Researcher: The target is a bacterial low molecular weight phosphotyrosine protein phosphatase: MNILFICSRNQWRSPTAEQIWRNHATWSVSSAGTSRNAKRRVTAEHIRWADIIFVMEQKHKSRLIADFTRLLDYKPIHVLEIPDEYQYMDPELILILKESVPDIVTLTI

The starting nanobody is: QLQLVESGGGLVQAGGSMRLSCAASRNIDDYTVGWHRQAPGKQRELVAKIQGDKTKYADSVKGRFTISRDNTKNTVYLQMNSLKVEDTAVYYCAALGVGGNTPYWGQGTQVTVSS

In silico complex, binder last:
């Protein structure tokens, strides 16, 4: 199961999600950003690779659709509604991600 | 807002049967609906899910549990047969809409299987 996490700059929120599940037994995880200034900018290769995409805010989903329309056909994109208020590995962010992401994955696949 | 209400839980002897119901406050025909369970000290796990006519089951319950839906009643069922003590848990109904962000959850219903 290939899971892609997306935020704007790929600095705090999406790298935290990647780190949480880096060693998951059945998940392969990656993260990227939608901004030109992102640490790792999202590419068509990331989109093709992903079975499920999690974005932190609606604006990230809108940007992905604008940039990758055809590649996103029938690809699940979930908006976690996690605001840009957390630094890397913030304990509250980790809790939010752990309480929501696994259940969405199991319902989606 | 979608509301989910589970019912049908209780005490049952090992080898027995029980049927859980998940009643939705509105139409959920396009939702993926899942039954999850959480035993004390364990992580919540998916037991069964239904999307349209497609069903999927956890390996631990295959052949014993059946998920079904009645769209005229906005209700999803979990028929549990050949119950084991290991099936003891709080059972939760969850629903995720097409393109949905976060699942809706019910409050849960306790199932206790005694030996």
């Amino acid at each position: 199961m290939n899971i892609l996490f997306i935020c704007s700059r790929n600095q705090w929120r999406s790298p935290t999600a990647e780190q949480i599940w880096r060693n998951h037994a059945t998940w392969s995880v990656s993260s990227a950003g939608t901004s030109r200034n992102a640490k790792r900018r999202v590419t068509a290769e990331h989109i093709r690779w992903a079975d499920i995409i999690f974005v932190m805010e609606q604006k990230h989903k809108s940007r992905l659709i604008a940039d990758f329309t055809r590649l996103l056909d029938y690809k699940p994109i979930h908006v976690l509604e996690i605001p840009d208020e957390y630094q890397y590995m913030d304990p509250e962010l980790i809790l939010i991600l752990k309480e929501s992401v696994p259940d969405i994955v199991t319902l989606t696949i | 807002q979608l509301q989910l209400v589970e019912s049908g839980g209780g005490l049952v002897q090992a080898g027995g049967s029980m049927r859980l119901s998940c009643a939705a406050s509105r139409n959920i025909d396009d939702y993926t609906v899942g039954w999850h369970r959480q035993a004390p000290g364990k992580q919540r796990e998916l037991v069964a899910k239904i999307q349209g006519d497609k069903t999927k089951y956890a390996d631990s319950v295959k052949g014993r549990f059946t998920i079904s839906r009645d769209n005229t009643k906005n209700t999803v069922y979990l028929q549990m047969n050949s119950l084991k003590v290991e099936d003891t848990a709080v059972y939760y109904c969850a629903a995720l809409g097409v393109g949905g962000n976060t699942p809706y959850w019910g409050q849960g219903t306790q199932v206790t299987v005694s030996s």

Modeller: All structures and binding outcomes here are computed, not measured.

Researcher: Numbering sequentially along each chain, what does Thr32Val + Pro103Gly do to the nanobody?

Modeller: It is predicted to destabilize the complex. Originally, Thr32 in CDR1 rests on target Leu107, and Pro103 in CDR3 on target Ile104 and Leu107. The variant cannot be placed reliably, so any cost of losing the proline ring is only an inference. The start remains the baseline.

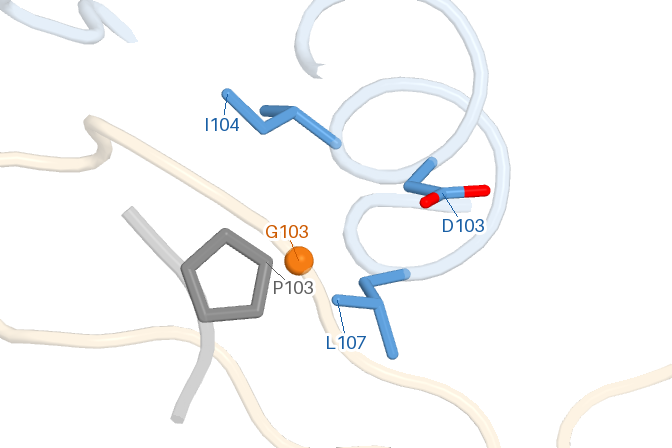
Pro103Gly beside target Asp103, Ile104 and Leu107, with the old residue gray, the new orange and the target blue. Only one of the repeated predictions is pictured each time, with dashes for its possible hydrogen bonds; only those that persist from model to model count as bonds in the text.

Researcher: And Pro103Val alone?

Modeller: A much stronger binder is expected, and it becomes the baseline. Valine keeps proline's contacts and adds target Asp103, while binder Leu96 reaches target Ile104 and binder Asn101 meets target Leu80. A nonpolar side chain without proline's backbone constraint may let CDR3 settle better.

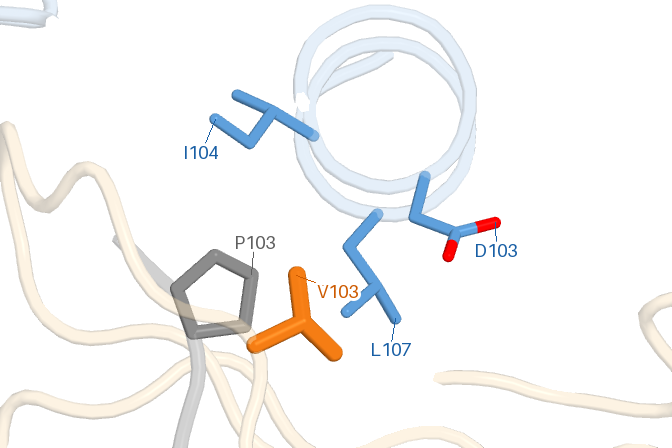
Pro103Val with target Asp103, Ile104 and Leu107.

Researcher: What about Thr32Ile + Lys49Ala?

Modeller: The pair is predicted to stabilize the complex, and both changes carry forward. Ile32 offers target Leu107 a more hydrophobic partner. In CDR2, Lys49 had hydrogen-bonded to the target backbone at Thr106, Leu107 and Ile109, whereas alanine simply touches Ile109. Binder Lys56 now bonds to the backbone of target Thr106 and Thr108, and binder Lys54 meets Ile109, although binder Leu96 and Val103 lose target Leu107 and Ile104, respectively. Neither change can be credited alone.

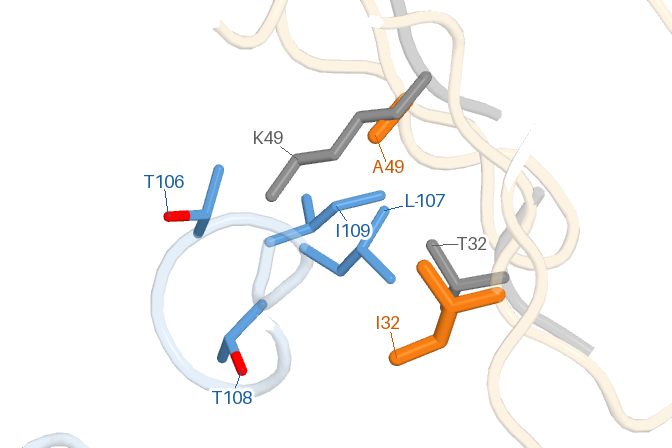
Thr32Ile + Lys49Ala along target Thr106 to Ile109.

Researcher: How does Ile32Phe fare?

Modeller: It is expected to be a far weaker binder. The ring lies against target Thr108 instead of Leu107. Despite new contacts elsewhere, binder Ala49 and Lys54 leave target Ile109, and binder Lys56 trades its bond to target Thr106 for one to Ile109. Phenylalanine seems too bulky for isoleucine's spot.

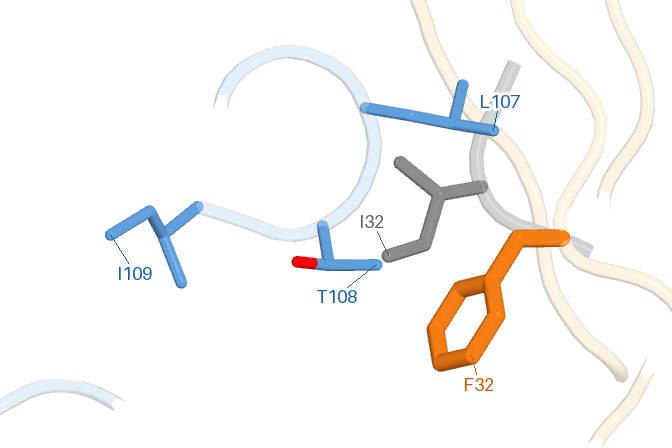
Ile32Phe near target Leu107, Thr108 and Ile109.

Researcher: And Val33Ile + Ala49Tyr?

Modeller: That is predicted to destabilize the complex greatly. In the baseline, Val33 of CDR1 only grazes target Leu107, and binder Ala49 sits against target Ile109. Both replacements are larger, so crowding is plausible, but no dependable bound arrangement emerges to show it.

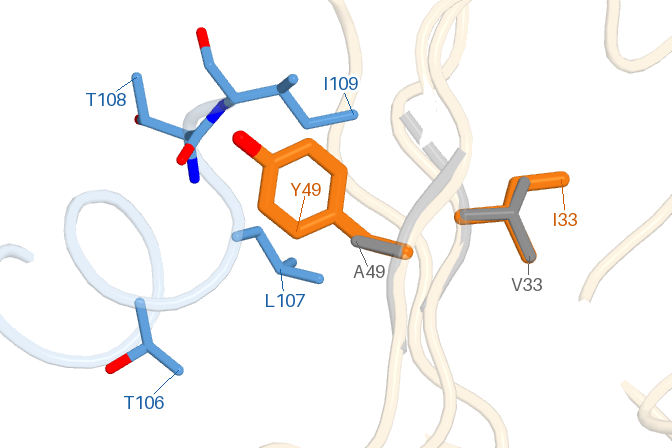
Val33Ile + Ala49Tyr laid onto the baseline's pose, with target Thr106 to Ile109.

Researcher: What happens with Lys56Leu + Asn101Phe?

Modeller: The expectation is a much weaker binder. Both original side chains hydrogen-bond to the target backbone, Lys56 at Thr106 and Thr108, and Asn101 at Val79 and Leu80. Neither replacement can make such bonds, which may explain the result, though the variant's placement is uncertain.

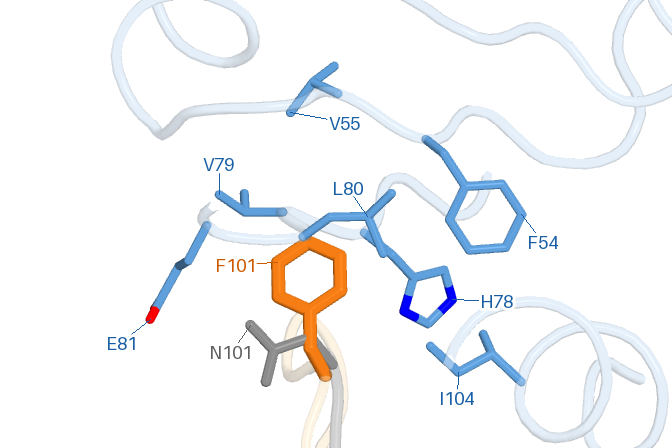
Asn101Phe overlaid on the baseline's pose, near target His78 to Glu81 and Ile104.

Researcher: What does Lys54Ile do?

Modeller: It is predicted to destabilize the complex. Isoleucine touches target Ile109 as lysine did, and binder Val103 regains target Ile104. However, binder Lys56 loses its hydrogen bond to target Thr106, which perhaps outweighs the extra packing.

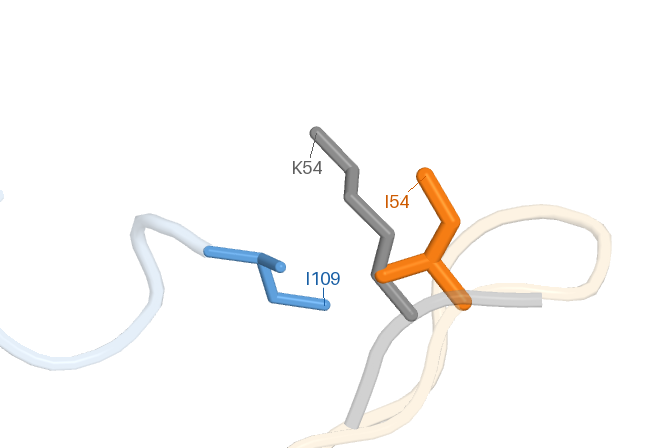
Lys54Ile beside target Ile109.

Researcher: And Gly99Asn, in CDR3?

Modeller: This variant is expected to be a weaker binder. Glycine just brushes the target strand from Ile77 to Val79, while asparagine adds a hydrogen bond to the Ile77 backbone. The contacts don't explain the loss; the loop may need glycine's flexibility.

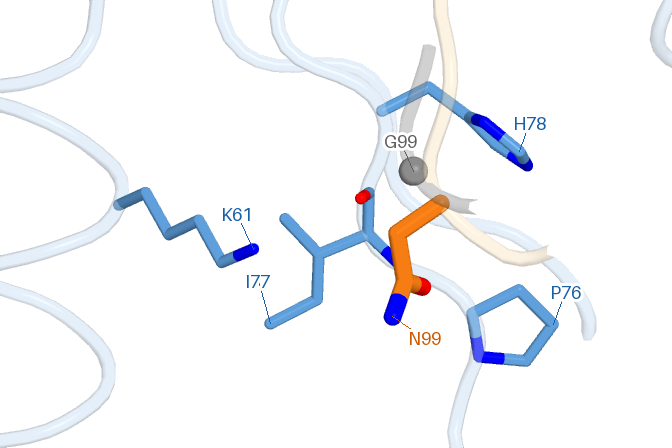
Gly99Asn with target Lys61, Pro76, Ile77 and His78.

Researcher: How about Asn101Asp?

Modeller: It is predicted to destabilize the complex sharply. Aspartate keeps the bond to the backbone of target Val79 and lies against His78 and Val79, but loses Leu80. It lacks asparagine's amide donor, and its negative charge may be unwelcome near target Glu81.

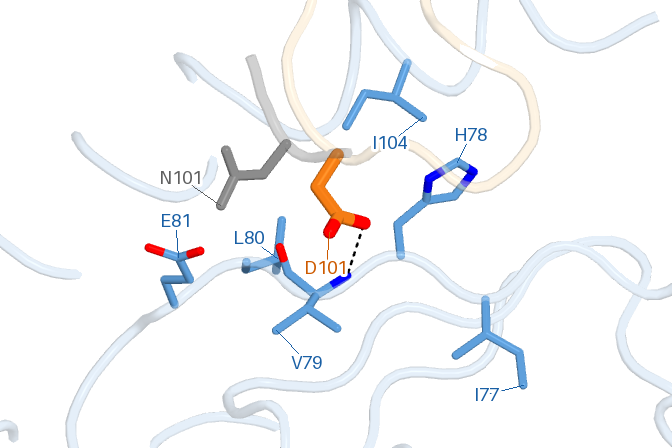
Asn101Asp with target Ile77 to Glu81 and Ile104.

Researcher: What comes of Lys54Glu + Asn101Pro?

Modeller: A far weaker binder is expected. Proline exchanges asparagine's hydrogen bonds for packing against target Leu80 and Glu81, and binder Leu96 picks up target Leu107. Glu54 still touches target Ile109, but binder Lys56 no longer does. Reversing the charge might disturb CDR2, although this variant cannot separate the two changes.

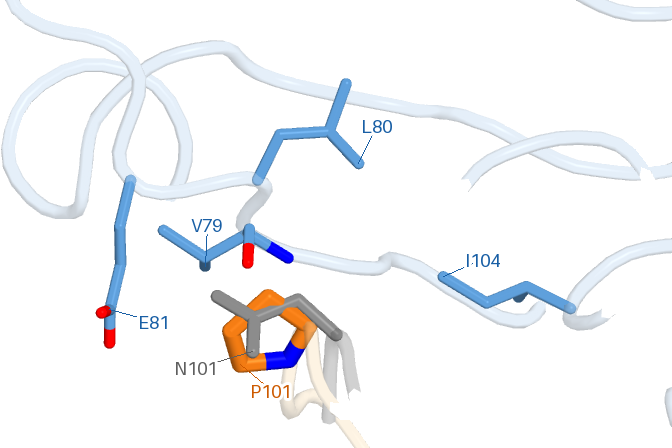
Asn101Pro beside target Val79, Leu80, Glu81 and Ile104.

Researcher: And Gly99Asn + Val103Pro?

Modeller: Together they are predicted to destabilize the complex severely. Asn99 only skims the target, and binder Lys56 slips off target Ile109. Proline keeps valine's contacts with target Asp103 and Leu107 and even adds Ile104. Still, the earlier single changes favored Gly99 and Val103, so both replacements probably contribute.

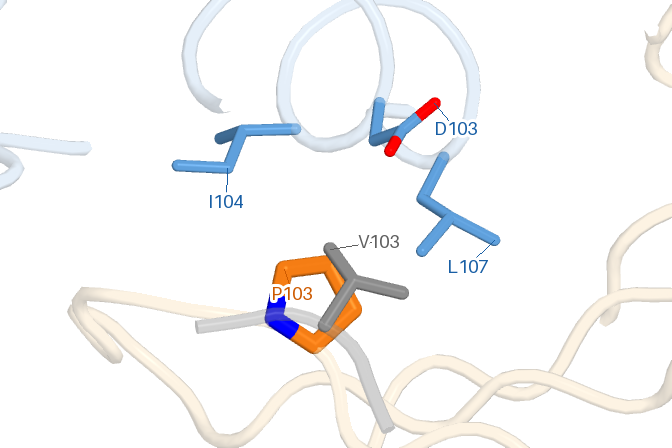
Val103Pro with target Asp103, Ile104 and Leu107.

Researcher: What about Gly34Gln + Leu96Tyr?

Modeller: That is expected to be a much weaker binder. In the baseline, Gly34 of CDR1 is just within reach of target Leu107, and Leu96 of CDR3 leans on target Ile104. Larger side chains may not fit against this helix, but there is no trustworthy model of the new contacts.

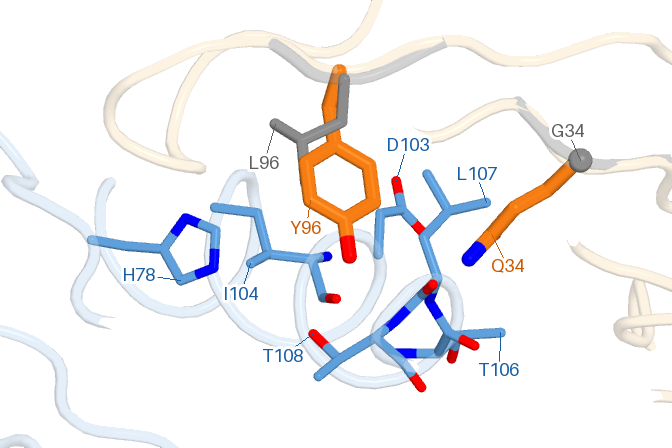
Gly34Gln + Leu96Tyr superimposed on the baseline's pose, near target His78, Ile104 and Leu107.

Researcher: How does Gly97Lys + Asn101Pro fare?

Modeller: It is predicted to stabilize the complex and becomes the baseline. Pro101 again replaces hydrogen bonds with packing against target Leu80 and Glu81, and binder Val103 recovers target Ile104. Binder position 97 makes no lasting target contact as either glycine or lysine. The pair may favor a CDR3 shape suited to binding, but proline also appeared in a much poorer variant and cannot take the credit alone.

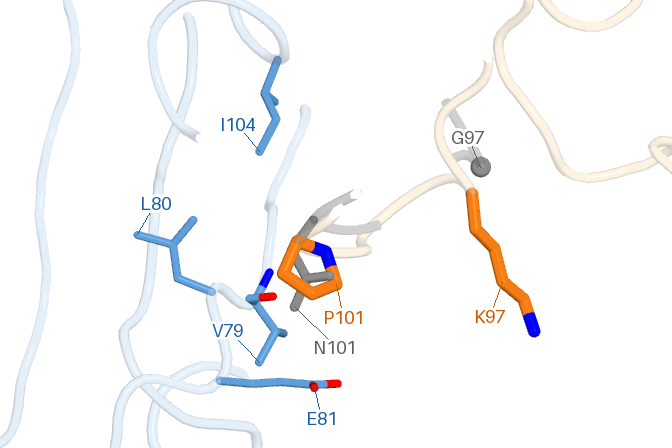
Gly97Lys + Asn101Pro with target Val79, Leu80, Glu81 and Ile104.

Researcher: And Ala49Asn + Pro101Leu?

Modeller: The prediction is a far weaker binder. A larger, polar residue replaces the alanine facing hydrophobic target Ile109, and CDR3 loses the rigid ring beside target Leu80 and Glu81. Either could hurt, and how the variant would sit is unresolved.

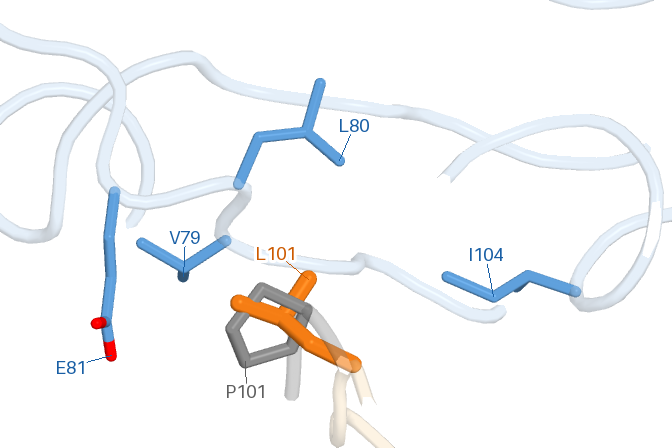
Pro101Leu near target Val79, Leu80, Glu81 and Ile104.

Researcher: What does Leu96Phe + Gly100Lys do?

Modeller: It is predicted to destabilize the complex greatly. In the baseline, binder Leu96 touches target His78 and Ile104, while the backbone of binder Gly100 hydrogen-bonds to that histidine. Added bulk might push CDR3 away, though no reliable placement is available to confirm it.

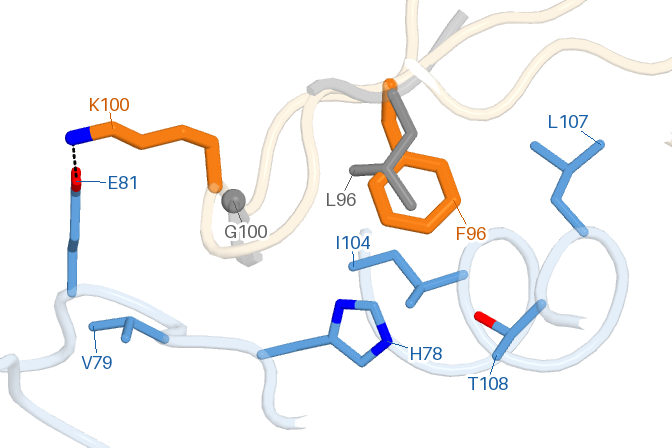
Leu96Phe + Gly100Lys laid onto the baseline's pose, near target His78, Val79 and Ile104.

Researcher: And Lys56Asn + Val103Ile?

Modeller: A much weaker binder is expected. Ile103 meets the same target residues as valine. Asn56 stays against target Ile109 but lacks lysine's bonds to the backbone of target Thr106 and Thr108, probably because it is too short. That is the visible loss, though isoleucine's extra bulk could also matter.

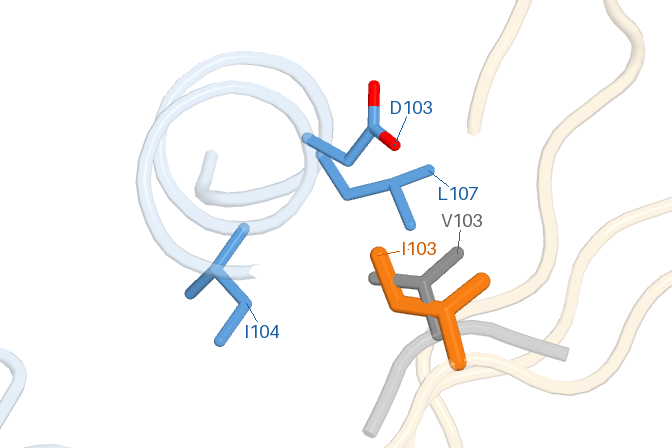
Val103Ile beside target Asp103, Ile104 and Leu107.

Researcher: What about Lys54Arg + Lys56Val?

Modeller: These changes are predicted to destabilize the complex severely. Arg54 keeps the charge but drifts off target Ile109. Val56 still touches Ile109, yet its side chain cannot hydrogen-bond. A new bond from binder Trp105 to target Asp103 apparently fails to compensate.

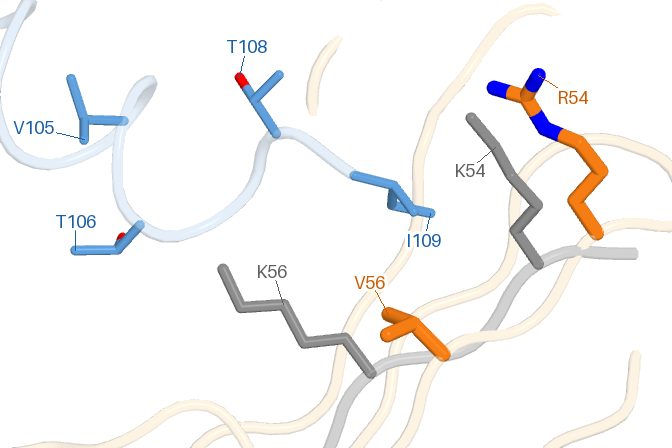
Lys54Arg + Lys56Val with target Val105, Thr106, Thr108 and Ile109.

Researcher: And Leu96Val + Val103Lys?

Modeller: This is expected to be a far weaker binder. Valine shortens the side chain that reached target His78 and Ile104, while lysine brings charge toward hydrophobic target Ile104 and Leu107, albeit near acidic Asp103. With no credible bound geometry, both explanations remain tentative.

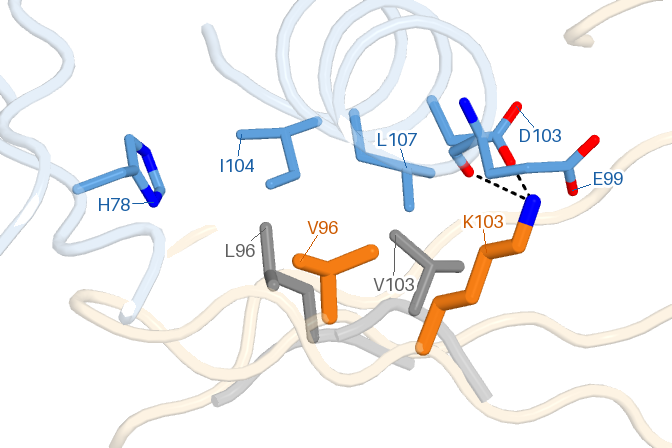
Leu96Val + Val103Lys near target His78, Asp103, Ile104 and Leu107.

Researcher: Which design comes out best overall?

Modeller: The one carrying Thr32Ile + Lys49Ala + Gly97Lys + Asn101Pro + Pro103Val. It is expected to be a much stronger binder than the start, and its interface is modelled with confidence. Its sequence is: QLQLVESGGGLVQAGGSMRLSCAASRNIDDYIVGWHRQAPGKQRELVAAIQGDKTKYADSVKGRFTISRDNTKNTVYLQMNSLKVEDTAVYYCAALKVGGPTVYWGQGTQVTVSS

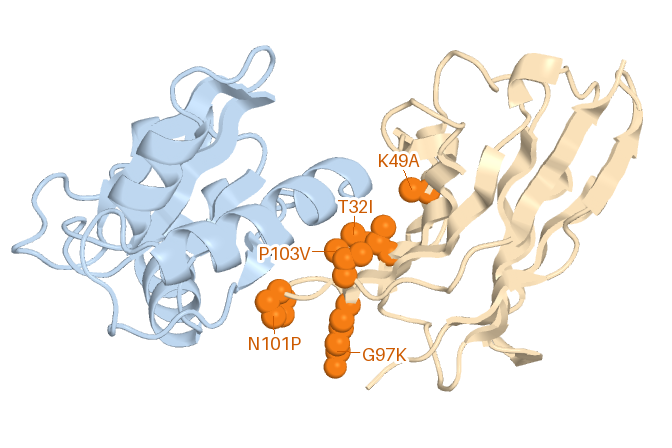
The final complex, with the target pale blue, the binder pale orange and side chains differing from the start as orange spheres.

Researcher: So what does this target want from a binder?

Modeller: The predictions favor compact nonpolar side chains around the target's C-terminal helix and tail: binder Val103 against target Ile104 and Leu107, Ile32 against Leu107, Leu96 against His78 and Ile104, and Ala49 against Ile109. Val103 has the clearest support, from a single change. The framework adds His36, Leu46, Trp105 and a salt bridge from Arg44 to target Asp103, though none of these was varied.

In CDR2, they favor lysine at 54, beside target Ile109, and at 56, where a long hydrogen-bond donor reaches the target backbone. Along target His78 to Glu81, they favor binder Gly99 and Gly100, which bond through their backbones, and Pro101 when accompanied by Lys97.

They argue against phenylalanine at binder position 32, isoleucine at 54, asparagine at 99 and aspartate at 101. On the less direct evidence of paired changes, they also discourage aromatic bulk at 49 or 96, a charged residue at 103 and replacing Lys56.